The surface that this nanobody covered on its target, a glutaredoxin from Actinomycetes, took in one side of a helix, the strands next to it and the loops that join them.

The target sequence: MPESAGTGRAVTLLVRERCHLCDVALAEVREVCGELGVPWSTEDVDADPEQRAEYGDRVPVILVDGVEHGYWKVEPDRLRAALTR

The starting nanobody: EVQLVESGGGVVQPGGSLRLSCAASGFIFRYYDMHWVRQAPGKGPEWVSSILALEDYTLYADSVKGRFTISRDNSKNTLYLQMNSLRPEDTALYYCARTKISSSYYYPTLEDIDYSSQGTLVTVSS

The two are predicted to dock like this:
Amino acid sequence: MPESAGTGRAVTLLVRERCHLCDVALAEVREVCGELGVPWSTEDVDADPEQRAEYGDRVPVILVDGVEHGYWKVEPDRLRAALTR
Amino acid sequence: EVQLVESGGGVVQPGGSLRLSCAASGFIFRYYDMHWVRQAPGKGPEWVSSILALEDYTLYADSVKGRFTISRDNSKNTLYLQMNSLRPEDTALYYCARTKISSSYYYPTLEDIDYSSQGTLVTVSS
């Protein structure tokens, strides 16, 4: 039987081509998530018209378990608090 | 559509060198950790090397450390593997691969791969 999934939390970072803020946010998400053992991924906001319409004006967007947590800049203490409950 | 297309395989004598390339398209390459995996005849897939998104941080299997060098050129959406001091046991089909989810672990598992190339054969023999 498969074992339980990891922490049960996940972070998605919505990004765009040629996005300096996205580069910074990715590095910060990797550090926080790596520290806490939380899986994370990126998604191209422009690959989905619905995502572009909803989030395209404030990329990068940080989603925790699919729910918007923040945008433009990662706030590490705030993200850590959201991921540790 | 995500595509990974590799090239550079061939036949080489022991002690020789080859450079593999992997052209990526259909995704924002710089934001993904990228990997090389090989499969020798009659064996299962074996992780070879990884390079992390946005960084020059690289990881190698013990069997290739010191002989192989992974690199990427994000401006060309291309991943590379420079293979030096090749040995007969390096004979394998080599794939480049992408993982969908970056995890807290140093080594990706093969289960994390969502796309891979078809593979290019490297044969090391006299």
């Amino acid at each position: 039987m498969p074992e339980s999934a990891g922490t049960g939390r996940a972070v998605t970072l919505l990004v765009r081509e040629r996005c300096h803020l996205c580069d910074v946010a990715l590095a910060e998400v990797r550090e926080v998530c790596g520290e806490l053992g939380v899986p994370w991924s990126t998604e191209d906001v422009d690959a989905d018209p619905e995502q572009r319409a909803e989030y395209g004006d404030r990329v990068p967007v940080i989603l925790v378990d699919g729910v918007e947590h923040g945008y433009w800049k990662v706030e590490p203490d705030r993200l850590r608090a959201a991921l540790t409950r | 559509e995500v595509q990974l297309v590799e090239s550079g395989g061939g036949v080489v004598q022991p002690g020789g060198s080859l450079r593999l390339s992997c052209a990526a398209s259909g995704f924002i390459f710089r934001y993904y950790d990228m990997h090389w995996v090989r499969q020798a005849p009659g064996k299962g897939p074996e992780w070879v090397s990884s390079i992390l998104a946005l960084e020059d941080y690289t990881l190698y299997a013990d069997s290739v450390k010191g002989r192989f060098t992974i690199s990427r050129d994000n401006s060309k959406n291309t991943l590379y593997l420079q293979m030096n001091s090749l040995r007969p046991e390096d004979t394998a089909l080599y794939y480049c691969a992408r993982t969908k989810i970056s995890s807290s672990y140093y080594y990706p598992t093969l289960e994390d791969i969502d796309y891979s190339s078809q593979g290019t054969l490297v044969t090391v023999s006299s």

Residues are numbered sequentially along each chain, not by an antibody scheme. No affinity experiments lie behind this account, and its structures and outcomes are all predictions.

In the starting model, binder Ile28 lay against target Arg16, Glu17 and Asp44, while binder Tyr31 and Leu54 shared target Asp23 and Leu26. Binder Ile101 and Ser102 ran alongside target Pro39 and Trp40. Each chain had an Arg30: the binder's formed a salt bridge with target Asp23, and the target's met binder Asp33 and Leu52. Each mutant was made from the best design so far, the incumbent, and compared with it.

Ile28 to Asn greatly weakened predicted binding to the target. The isoleucine had rested on target Arg16, Glu17 and Asp44, and with asparagine the binder could not be placed reliably. Charged residues have nonpolar carbons in their stems, which probably suited a hydrophobic neighbour better than a small polar amide.

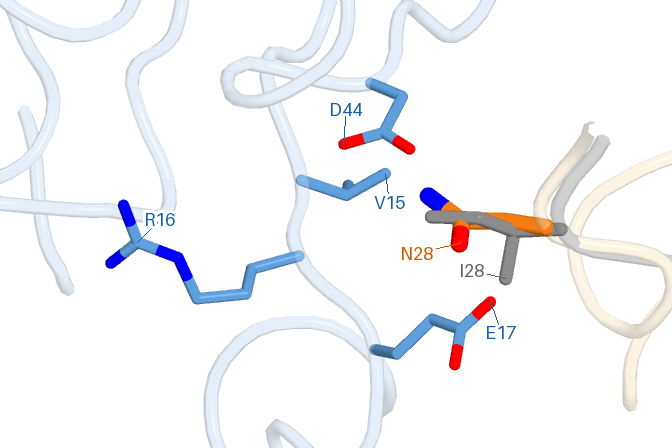
Ile28 to Asn is shown with the old side chain in gray, the new one in orange, and target Val15, Arg16, Glu17 and Asp44 in blue. In every panel, a dashed line is a polar contact in that particular model; some don't hold up in repeat predictions, and the text doesn't count them.

Carrying Ser102 to Gly, the binder formed a modelled interaction that was stronger than the incumbent's. Glycine gave up serine's packing against target Trp40 but kept the hydrogen bond between their backbones, and binder Ala53 now reached target Leu26. Removing the side chain may have let the loop settle more comfortably against the strand. This mutant became the incumbent.

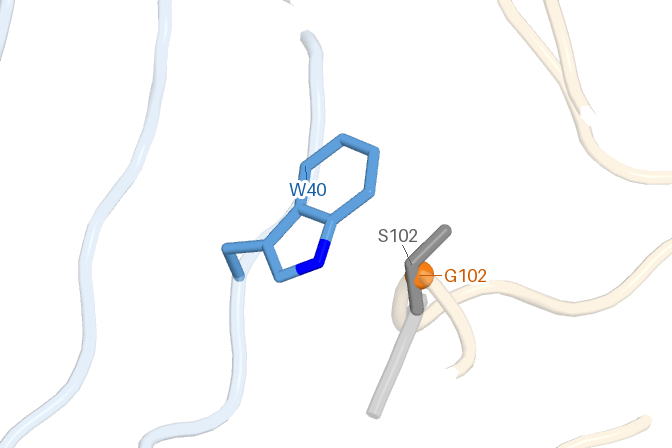
Ser102 to Gly is shown beside target Trp40.

The Ser103 to Asp mutant was expected to bind far less avidly than the incumbent. Serine had only grazed target Arg30 and Trp40, yet the mutant had no dependable binding pose. Such light contacts do not explain the loss, though a charge brought near the tryptophan may have been costly to strip of water.

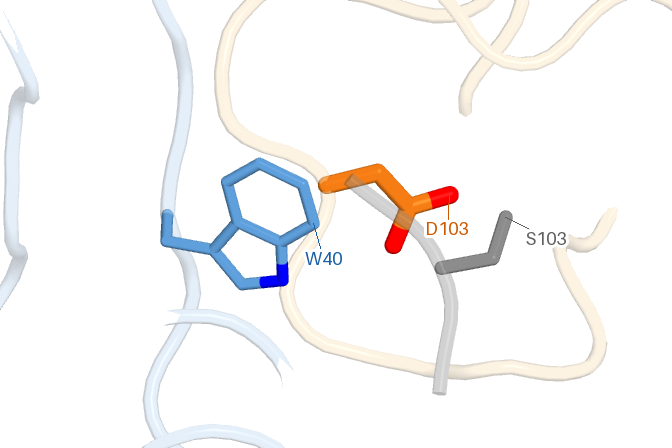
Ser103 to Asp is laid onto the earlier design's pose, with target Trp40.

In the calculations, Gly102 to Pro appeared to compromise binding severely. Glycine had hydrogen-bonded to the backbone of target Trp40, whereas proline yielded no trustworthy complex. Unlike serine and glycine, proline lacks a backbone NH and has a ring that restricts the chain, and either feature could have spoiled that pairing.

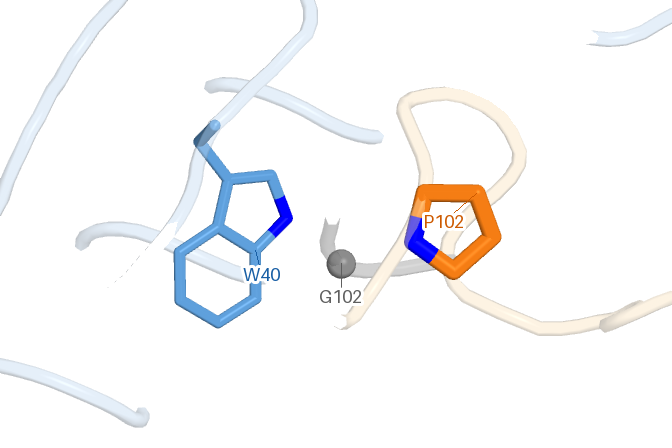
Gly102 to Pro is shown beside target Trp40.

With the swap of Tyr31 to Phe, the nanobody ended up a stronger binder in the model. The ring still sat against target Val15, Cys22, Asp23, Leu26 and Thr42, but the hydrogen bonds to Asp23 and the Cys19 backbone went with the hydroxyl. Meanwhile binder Arg30 gained a hydrogen bond to the backbone of target Glu17. A buried hydroxyl must give up its bonds to water, and here its new partners perhaps did not repay that cost. Phe31 was carried forward alongside Gly102.

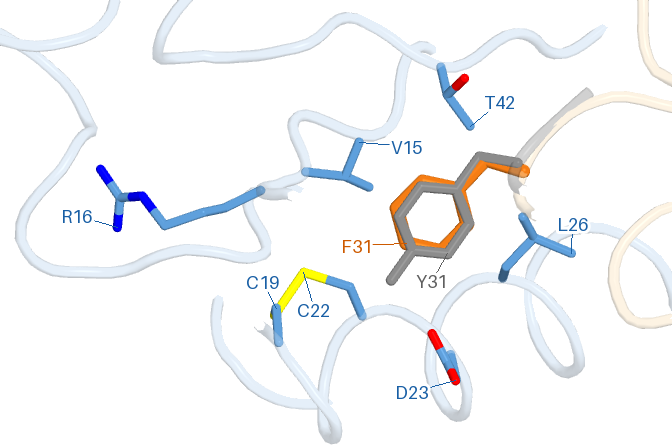
Tyr31 to Phe is shown among target Val15, Cys19, Cys22, Asp23, Leu26 and Thr42.

The computed verdict on Phe31 to Tyr together with Ser104 to Asp was sharply reduced binding. Tyrosine recovered its hydrogen bonds, and binder Arg30 lost its bond to target Glu17. Position 104 went from brushing target Arg30 to brushing Gly34. Undoing the previous gain probably accounted for part of the fall; the aspartate may have added to it, but was never tried alone.

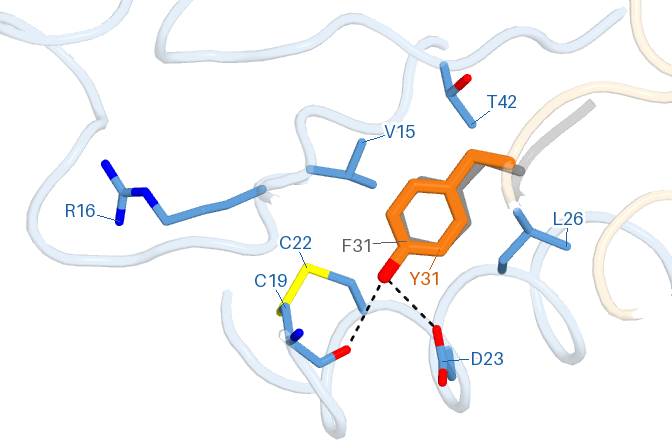
Phe31 to Tyr is shown among target Val15, Cys19, Cys22, Asp23, Leu26 and Thr42.

Thr109 to Asn left predicted binding essentially unchanged. Neither residue made lasting contact with the target, so this exchange of small polar side chains presumably had little to act on. The incumbent kept its threonine.

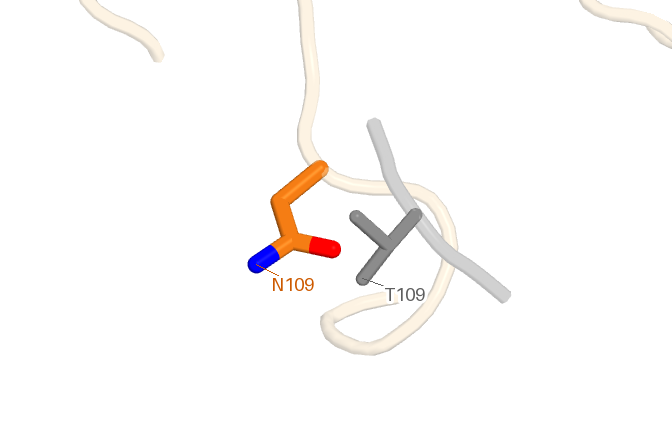
Thr109 to Asn is shown with no target residue close enough to draw.

Carrying Ile101 to Tyr and Ser103 to Ile, the binder roughly matched the incumbent in modelled strength. Where Ile101 had touched only target Pro39, tyrosine extended to Trp40 and Ser41, while position 103 stayed at the fringe of Trp40. Binder Ser104 gained a hydrogen bond to the backbone of target Val38, but binder Tyr105 stopped packing against target Arg30. Gains and losses may have cancelled, and neither swap was kept.

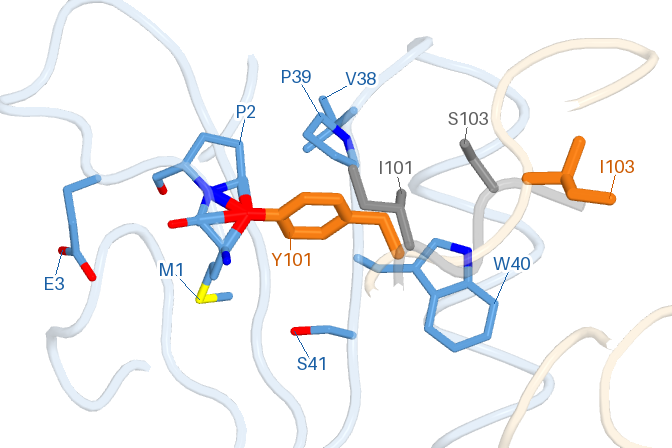
Ile101 to Tyr and Ser103 to Ile are shown with target Val38, Pro39, Trp40 and Ser41.

The binder's Arg30 to Leu mutant was expected to bind much less avidly than the incumbent. Arginine had supplied a salt bridge to target Asp23 and a hydrogen bond to the Glu17 backbone, and without it no convincing pose emerged. A leucine side chain can make neither interaction, which suggests that this site needed a long, positively charged donor.

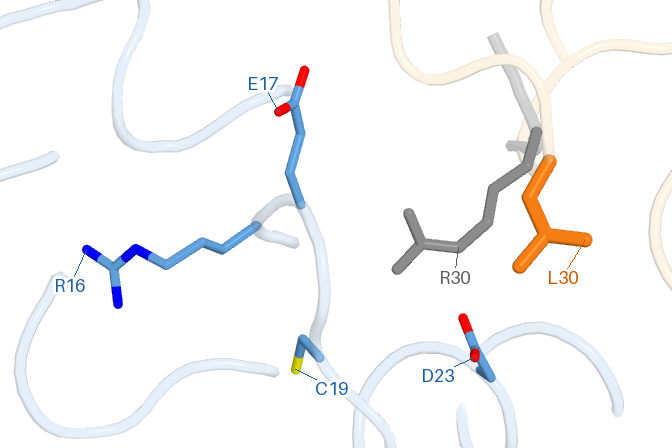
Binder Arg30 to Leu is shown with target Arg16, Glu17, Cys19 and Asp23.

By computation, Pro108 to Leu with Asp112 to Glu appeared to boost binding. Neither position touched the target steadily before or after, and target Arg30 actually lost its salt bridge with binder Asp33 and its packing with binder Tyr105. The contacts therefore do not explain the gain. A change in loop shape is possible, but neither swap can be credited separately. Both passed into the new incumbent.

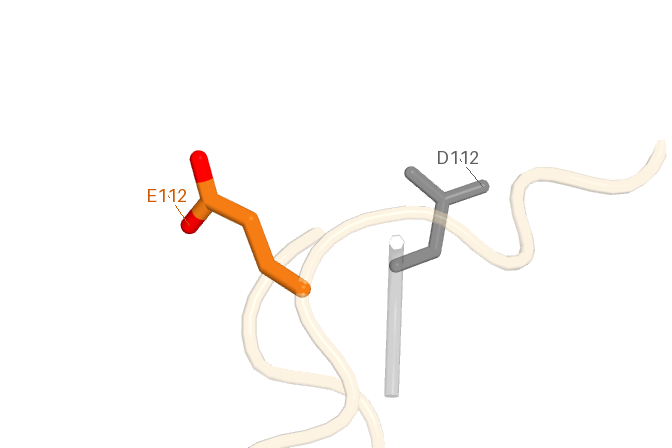
Asp112 to Glu is shown with no target residue near enough to draw.

When Ile101 to Tyr and Ser103 to Ile were swapped into this new incumbent, predicted binding ended up about the same. Tyrosine again spread from target Pro39 onto Trp40 and Ser41, and binder Asp33 regained its salt bridge with target Arg30, which Ile103 just skimmed. In exchange, the binder's backbone lost hydrogen bonds to Trp40 at positions 102 and 103. The trade seemed even, and the incumbent stayed.

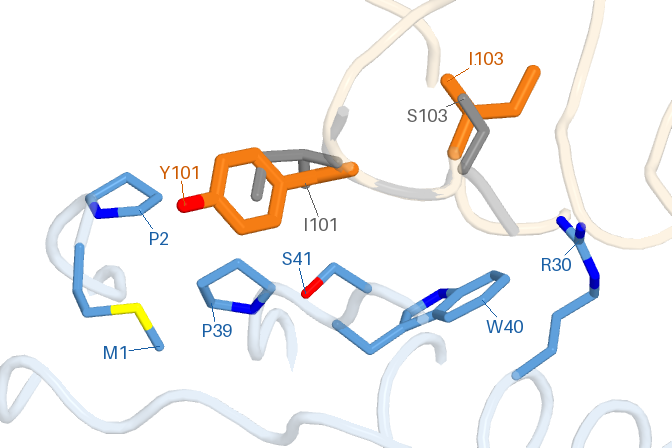
Ile101 to Tyr and Ser103 to Ile are shown with target Arg30, Pro39, Trp40 and Ser41.

The modelled verdict on Ile101 to Tyr alone was practically unchanged binding. The ring added target Trp40 and Ser41 to the existing Pro39 contact, a reminder that touching more surface need not bring a benefit. The swap was not adopted.

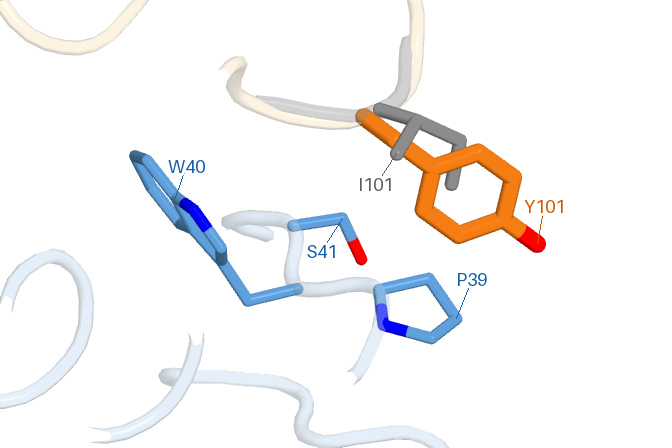
Ile101 to Tyr is shown with target Pro39, Trp40 and Ser41.

Tyr32 to His combined with Ile101 to Tyr left computed binding much as it was. Position 32 made only glancing contact with target Thr42 with either ring, and Tyr101 covered target Pro39 and Ser41. Both positions seemed tolerant of these swaps, and the incumbent held.

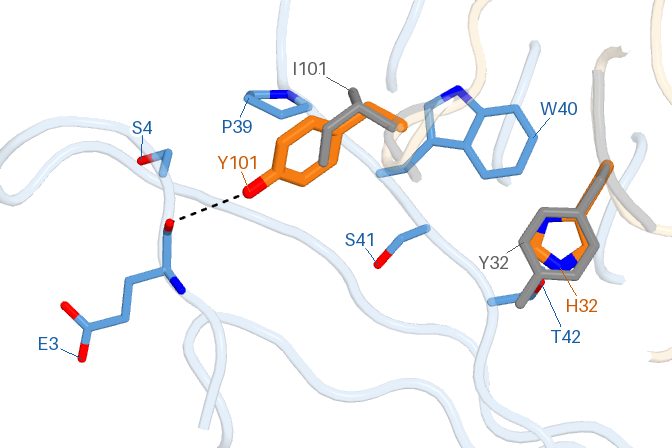
Tyr32 to His and Ile101 to Tyr are shown with target Pro39, Trp40, Ser41 and Thr42.

Carrying Phe31 to Leu and Tyr105 to Asn, the binder formed a far weaker predicted interaction than the incumbent. Phe31 had nestled against target Val15, Cys22, Asp23 and Leu26, while Tyr105 had scarcely reached target Arg30; the mutant could not be positioned with confidence. Leucine may have filled the phenylalanine's site poorly, but because the swaps came together, the blame cannot be assigned.

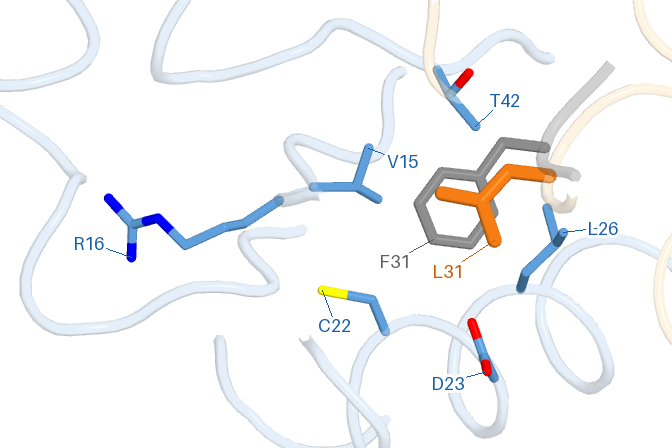
Phe31 to Leu is shown among target Val15, Cys22, Asp23, Leu26 and Thr42.

The Leu52 to Glu mutant was expected to bind less avidly than the incumbent. Leucine had leaned on target Arg30, and glutamate kept that contact while adding a salt bridge. Pairing charges requires partly dehydrating both, so the bridge may have been worth less than the nonpolar surface it replaced.

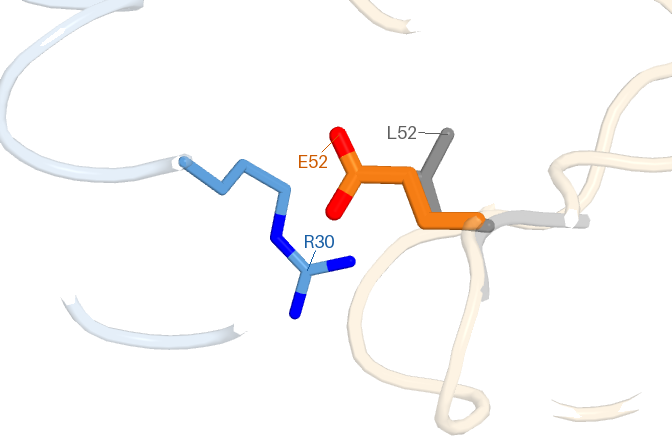
Leu52 to Glu is shown beside target Arg30.

In the calculations, Ser103 to Ile on its own appeared to compromise binding. The backbone of Ser103 had hydrogen-bonded to target Trp40, which isoleucine merely grazed. The branched side chain may have shifted the loop. Since the same swap had been tolerated alongside Tyr101, the tyrosine's wider packing may have offset the cost in those mutants.

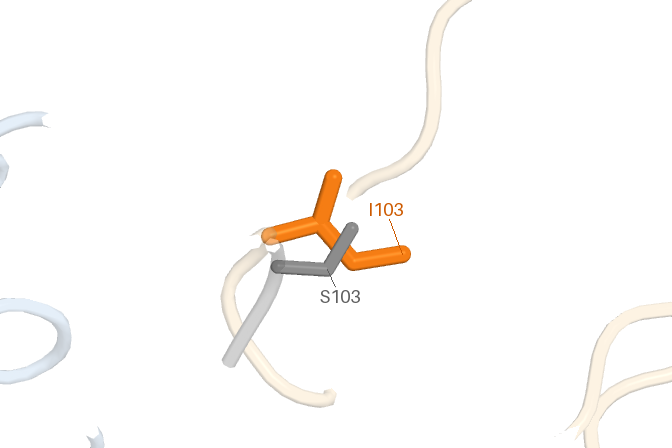
Ser103 to Ile is shown with no target residue close enough to draw.

The best design overall carried Tyr31 to Phe, Ser102 to Gly, Pro108 to Leu and Asp112 to Glu. It was predicted to bind far better than the starting nanobody, with a confidently modelled interface.

Its sequence: EVQLVESGGGVVQPGGSLRLSCAASGFIFRFYDMHWVRQAPGKGPEWVSSILALEDYTLYADSVKGRFTISRDNSKNTLYLQMNSLRPEDTALYYCARTKIGSSYYYLTLEEIDYSSQGTLVTVSS

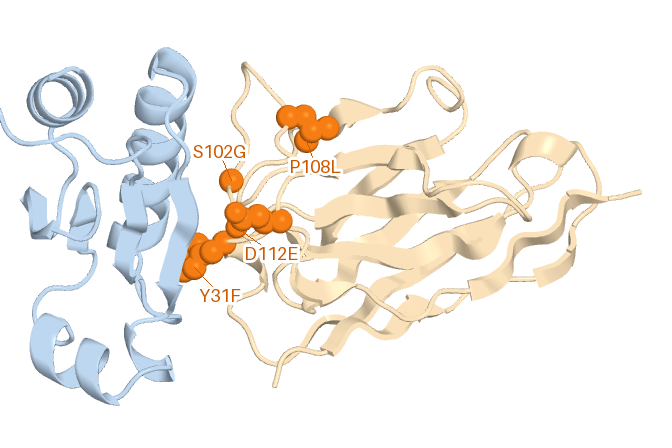
The whole final complex is shown with the target in pale blue, the binder in pale orange and the side chains that differ from the start as orange spheres.

For this target, the predictions favored a binder with hydrophobic Ile28 against target Arg16, Glu17 and Asp44, positively charged Arg30 reaching target Asp23, and an aromatic ring without a hydroxyl at position 31. Along the helix they preferred leucine to glutamate at binder position 52, while binder Ala53, Leu54, Tyr106 and Tyr107 supplied contacts that were never varied. Beside target Trp40 they favored small residues, Gly102 and Ser103, whose backbones could form hydrogen bonds, with either isoleucine or tyrosine at 101. Away from the interface, Leu108 and Glu112 were favored as a pair. The binder residues to avoid, on these predictions, were asparagine at 28, leucine at 30, proline at 102, an acid at 52 or 103, and isoleucine at 103 without Tyr101, along with the combinations of Tyr31 with Asp104 and Leu31 with Asn105.